# Nanobody design against a DUF3846 domain-containing protein

Target, a bacterial DUF3846 domain-containing protein: MENENMIRVLKIEPGKMPYVKEIQNDLEGIQAEVEGLFECVYLENNCIAVVNEEGKINGMELNRRIGNDIIAGPFFICGDSEDGEFVSLTDKQAGMFTKDFNEIPVFTGKEPEAQPRMSFIGFKL

Starting nanobody, numbered sequentially along the chain: QVQLVESGGGLVQAGGSLRLSCAASGITRPPRYMAWYRQDPGKQRALVARIWNRALIQYDDSVKGRFTISRDNAKNTVHLQMNSLKPEDTAVYYCNAQLRGTNDEYWGQGTQVTVSS

Here is the predicted structure of the unmutated complex.
């Protein structure tokens, strides 16, 4: 009974409305969805956005704002379990985030948040 | 107060092995992920390995097949087993963790690994 390890996520692509899809919940599947190495941004209610870690550095299309940042490239939203696993969204969660991200923003490319962050810090915070 | 404390660094001959350990304290539940980064003088920190869970592990290409990352959520520890060490592996290695429920990340103080030829 090995799981196909599929999870139901909300996929958000630049210039497109959000949509629900199932993805493979393994390294290959996740990296394919965000088109590279990924990192997580906490949203709310135990949900996370899984985004391309280097999207702005790699010049990907600007997609959506999350908090004080602009995300470049495709990303998805999923649940975050207590065990550190990515898990499926409930229908309620998918509906809520669809509403949050349904408006497709227009970016100038001059926003401060559109610039790659300096990742060299070399010390404890 | 969240703290990450590394141990296990040191001097080793090429071809040898080391096991790095990092313990997280001051947290109430396991971090979302734990990771090891390395830093060469004058360069940005670079990911060596990151472990989310047993099935979701990321490695830098230069260490695949030689290094193994593992974590023990009950003890909030992460380990890096470093085999077949090369002089190029010489660097300061930093433990890193991202907490759940926030976007907070924490870093250890670093541990020196030196591989002599």

All structures here, and every gain, loss or lack of change in binding, were computed rather than measured.

## CDR2 and CDR3 along the target's Phe38–Tyr42 strand

The first candidate, Q58K in CDR2, was predicted to bind far worse than the starting design. Gln58 had rested against the target's Leu27 and Phe38, and with lysine no reliable binding pose emerged. A positive charge may have been hard to accommodate beside these hydrophobic side chains.

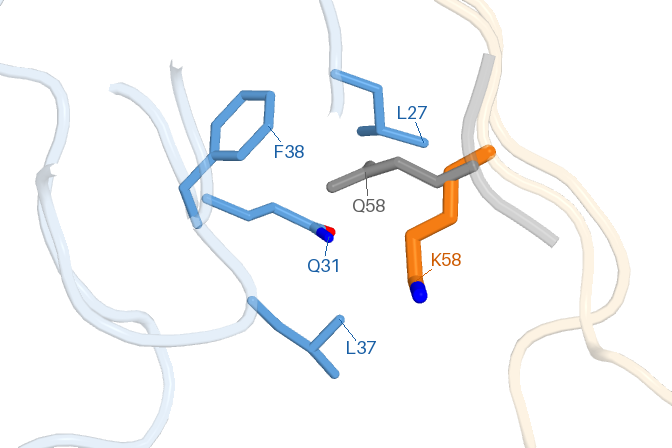
Q58K near the target's Leu27, Gln31, Leu37 and Phe38, with the old side chain gray, the new one orange and target residues blue. Each close-up shows one of several predicted models, with close polar atoms joined by dashes; the discussion ignores those that don't recur across predictions.

Together, T102G and N103A in CDR3 were expected to hurt severely. Thr102 had only grazed the target's Tyr42, but Asn103 had lain against Val41 and Tyr42 and hydrogen-bonded to the latter's backbone. The model found no convincing pose. Alanine's inability to make that side-chain bond was a possible cause, as was a floppier loop.

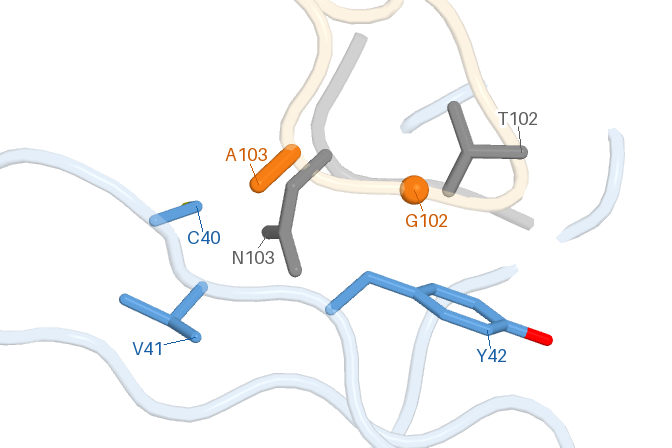
T102G and N103A beside the target's Cys40, Val41 and Tyr42.

G101A with T102P, in the same loop, was predicted to bind worse. Pro102 pressed more closely on the target's Tyr42, while Ala101 stayed marginal. The nanobody shifted, gaining contacts with the target's Asp83, Arg117 and Met118 but pulling its Leu56 away from Ile30 and Phe86. Stiffening the loop may have forced a poorer fit.

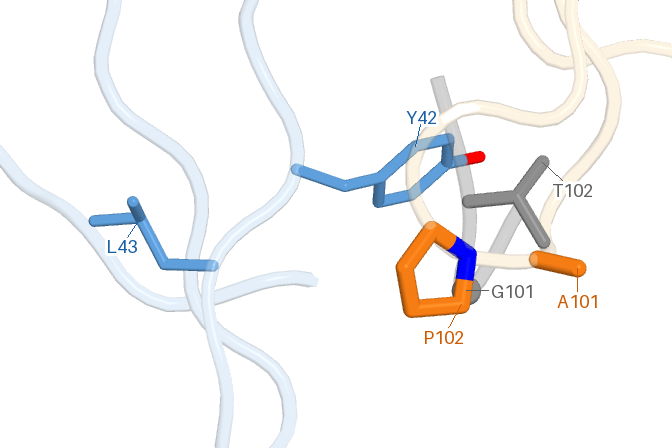
G101A and T102P near the target's Tyr42 and Leu43.

Much worse binding was predicted for the CDR2 pair R50Y and Q58L. Arg50 had formed a salt bridge with the target's Glu53 and a hydrogen bond to the Phe38 backbone, next to where Gln58 sat. This candidate had no dependable pose, and the two mutations' effects could not be separated.

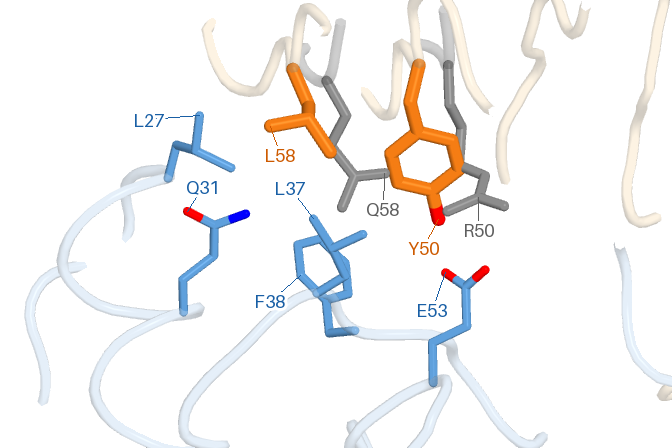
R50Y and Q58L with the target's Leu27, Leu37, Phe38 and Glu53.

## CDR2 around the target's Phe86 and Asp83

L56I was predicted to bind better and became the running best. Leu56 had nestled among the target's Leu27, Ile30, Phe38 and Phe86, whereas isoleucine met Asp26 and Phe86. These local contacts did not explain the gain. Farther away, however, the binder's Glu105 formed a salt bridge with the target's Lys124, and its Trp107 reached Ile121.

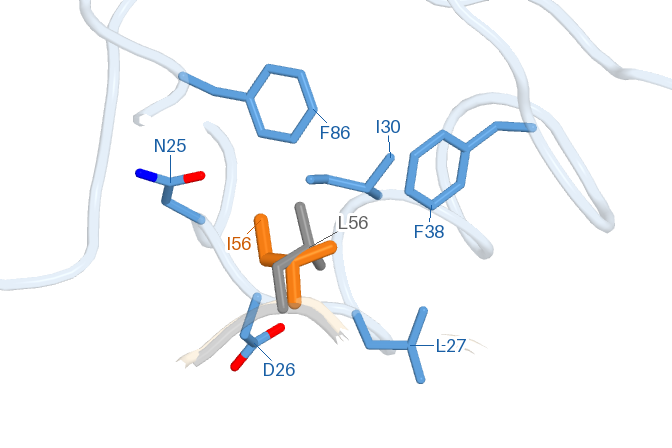
L56I among the target's Asp26, Leu27, Ile30, Phe38 and Phe86.

Adding W52F and R54N was expected to help, and both were carried forward. The smaller ring at position 52 kept the target's Phe38 and Phe86 but let go of Cys40. Asn54 settled against the target's Glu85, where arginine had made no lasting contact.

The pose moved, giving up the new Glu105 and Trp107 contacts. In exchange, the binder's framework residues Tyr37 and Leu47 engaged the target's Glu53, and its Gln58 met Leu37. The pair may thus have seated the framework better.

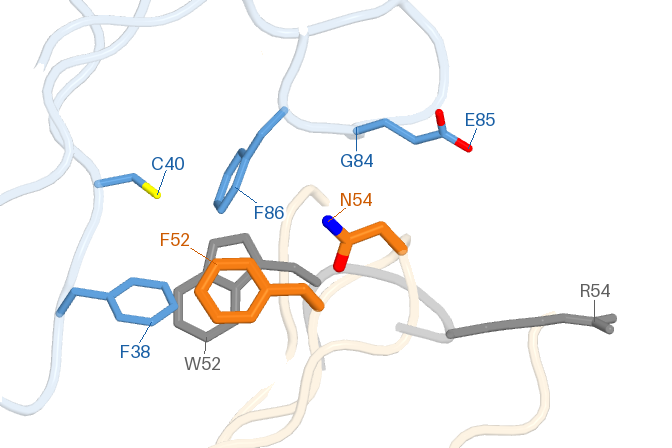
W52F and R54N near the target's Phe38, Cys40, Glu85 and Phe86.

The candidate with P31I in CDR1 and N53H in CDR2 was predicted to bind better again, making it the running best. Position 31 stayed clear of the target, and His53 only brushed the target's Asp83, whose backbone Asn53 had hydrogen-bonded. Any benefit seemed indirect: the binder's Arg32 now touched the target's Ile48, and its Trp107 touched Phe123.

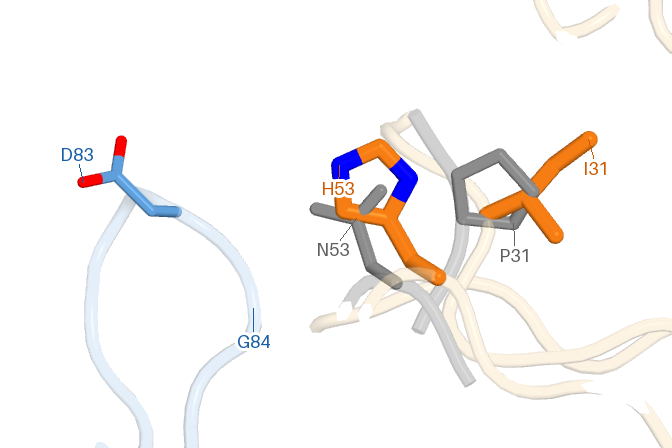
P31I and N53H, with the target's Asp83 and Gly84.

## The target's acidic Asp80–Glu85 turn and the neighbouring strand

R100D and E105D, both in CDR3, were together expected to hurt. Arg100 had formed a salt bridge with the target's Asp80 and hydrogen bonds to the backbone from Asp80 through Glu82. Aspartate instead put a negative charge beside Asp80, which was probably repulsive. The shorter Asp105 also lost glutamate's contact with the target's Ile121 and Gly122.

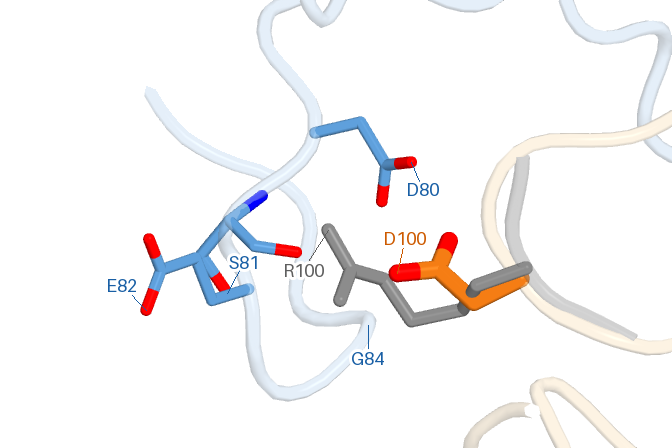
R100D facing the target's Asp80, Ser81, Glu82 and Gly84.

Combining Y59E in CDR2 with R100D gave a candidate predicted to bind far worse than the running best. Asp100 touched the target's Gly84 but again faced Asp80. Glu59 lost tyrosine's light contact with the target's Leu37, and the binder's Gln58 lost that residue too. More negative charge probably suited this acidic target poorly.

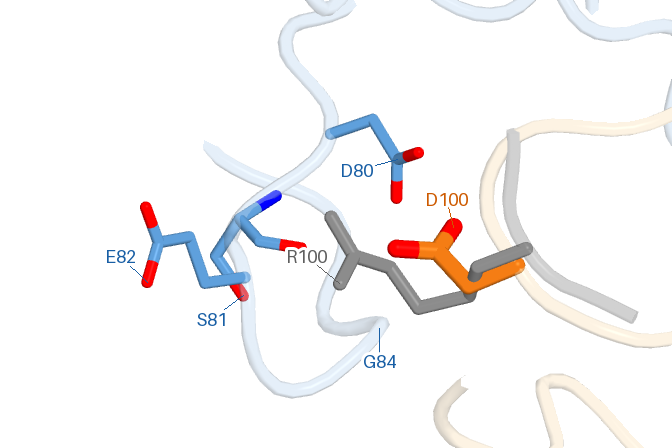
R100D beside the target's Asp80, Ser81, Glu82 and Gly84.

On its own, R32V in CDR1 was predicted to bind worse. Arg32 had lain along the target's Cys40 and Ile48 and paired with Asp80, while the short, uncharged valine reached only Tyr42. The binder's Arg100 also lost backbone hydrogen bonds, and its Phe52 left the target's Phe86, suggesting that Arg32 helped position its neighbours.

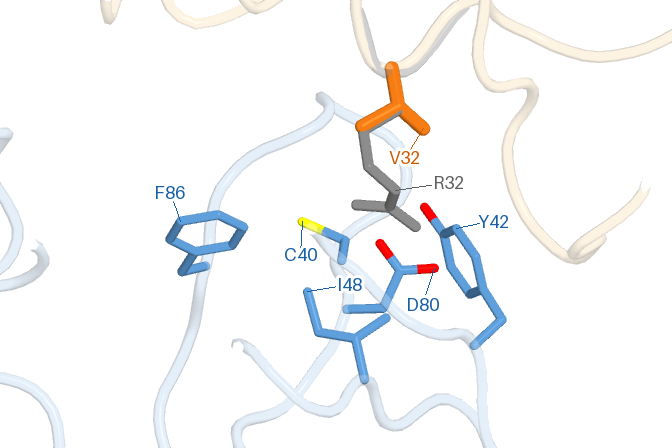
R32V with the target's Cys40, Tyr42, Ile48 and Asp80.

R50N with A55G in CDR2 was expected to help, and this candidate became the running best. Asn50 scarcely reached the target's Phe38, giving up arginine's backbone hydrogen bond and its salt bridge to Glu53. Position 55 remained out of contact.

Meanwhile, the binder's Gln58 gained a hydrogen bond to the target's Gln31, and its Arg45 met Ile121, although its Trp107 left Phe123. The smaller residues may have let the surfaces settle differently. Arg50's salt bridge was evidently dispensable in this setting.

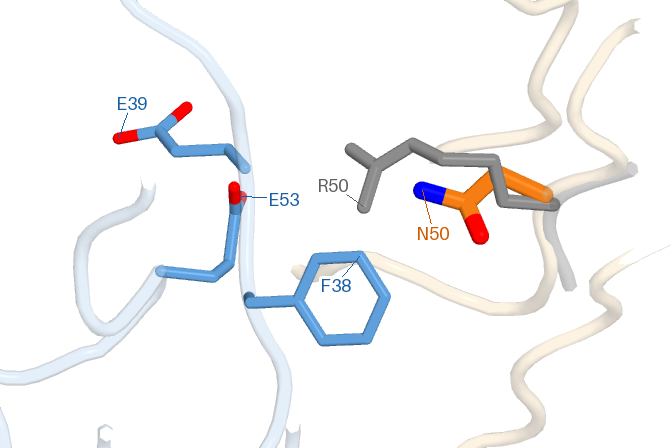
R50N near the target's Phe38, Glu39 and Glu53.

Worse binding was predicted for R32H with R100G. His32 kept the target's Cys40 and hydrogen-bonded to Tyr42, while Gly100 made only glancing contact with Tyr42. Both arginine salt bridges to the target's Asp80 disappeared. A new one between the binder's Arg45 and the target's Glu53 apparently did not compensate.

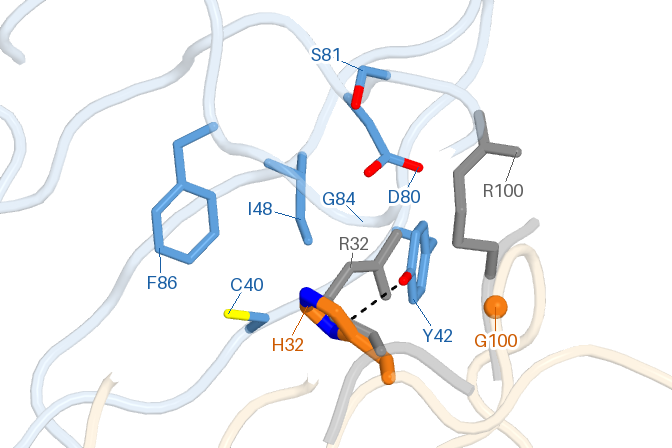
R32H and R100G around the target's Cys40, Tyr42, Asp80 and Ser81.

H53S in CDR2 with Q98A in CDR3 was expected to make little difference, and neither was kept. In the running best, His53 had hydrogen-bonded to the target's Asp83 backbone and Gln98 to its Cys40 backbone. Both bonds vanished, perhaps offset as the binder's Arg45 and Trp107 met the target's Phe120 and its Ile56 met Phe38.

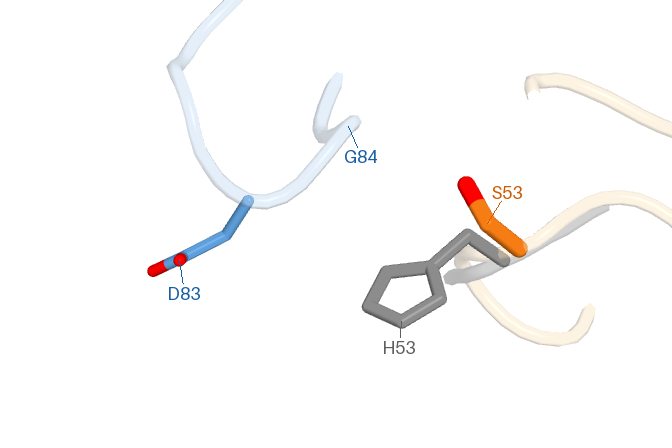
H53S next to the target's Asp83 and Gly84.

## The aromatic residues of CDR2

F52P was predicted to bind much worse. Phe52 had covered the target's Phe38, Cys40 and Phe86, and proline held none of them. The binder's Ile56 moved against Phe38, but its Gln98 lost its packing against Cys40. The hydrophobic patch probably needed a large ring, and proline may also have distorted the loop.

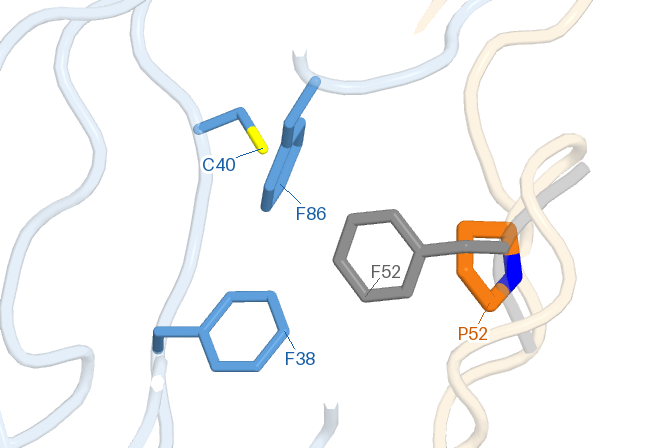
F52P opposite the target's Phe38, Cys40 and Phe86.

F52P together with G101Q in CDR3 was likewise expected to hurt badly. Gln101 leaned on the target's Tyr42 and hydrogen-bonded to Asn46, well beyond glycine's faint contact. Pro52 again failed to engage the hydrophobic patch, and the added CDR3 contacts did not appear to make up for it.

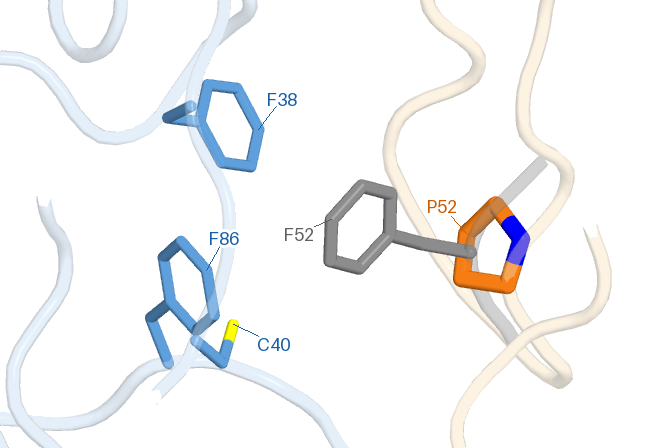
F52P with the target's Phe38, Cys40 and Phe86.

Y59F left predicted binding about the same and was not adopted. Either ring only skimmed the target's Leu37, so the tyrosine hydroxyl seemed to contribute little.

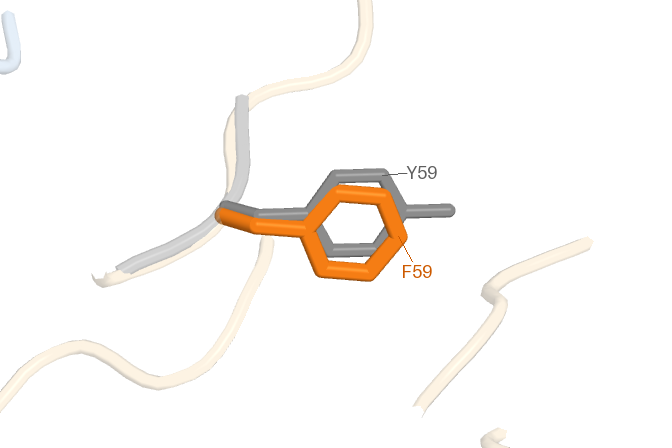
Y59F, with no target residue close enough to be drawn.

## The best design and the target's preferences

The best design carried P31I, R50N, W52F, N53H, R54N, A55G and L56I. It was predicted to bind far better than the start, with a confidently modelled interface.

Its sequence: QVQLVESGGGLVQAGGSLRLSCAASGITRPIRYMAWYRQDPGKQRALVANIFHNGIIQYDDSVKGRFTISRDNAKNTVHLQMNSLKPEDTAVYYCNAQLRGTNDEYWGQGTQVTVSS

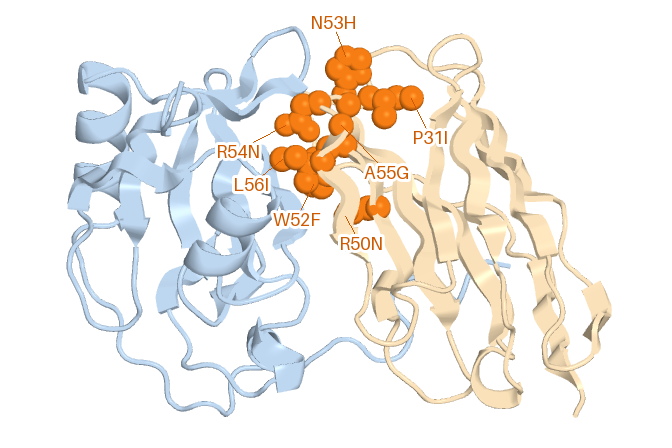
The whole final complex, with the target pale blue, the binder pale orange and side chains that differ from the start as orange spheres.

The predictions favored an aromatic ring at binder position 52, over the target's Phe38, Cys40 and Phe86, with isoleucine nearby at 56. They favored arginines at 32 and 100, long and positively charged, to reach the target's Asp80 and the adjoining backbone. Gln58 and Asn103 appeared worth keeping as neutral hydrogen-bonding partners for the target's Phe38–Tyr42 strand, although Asn103 was never changed alone.

The framework also contributed in the model, with the binder's Tyr37 and Leu47 against the target's Glu53 and its Gln44 and Arg45 against the target's C-terminal segment. Binder positions 50, 53 and 98 tolerated smaller side chains in the combinations tried, and 59 accepted either tyrosine or phenylalanine.

The predictions argued against proline at 52, lysine at 58, short replacements for Arg32, and negative charge facing the target's Asp80. Extra contacts with the target's Tyr42 did not rescue predicted binding when the hydrophobic patch or the acidic turn lost its partner.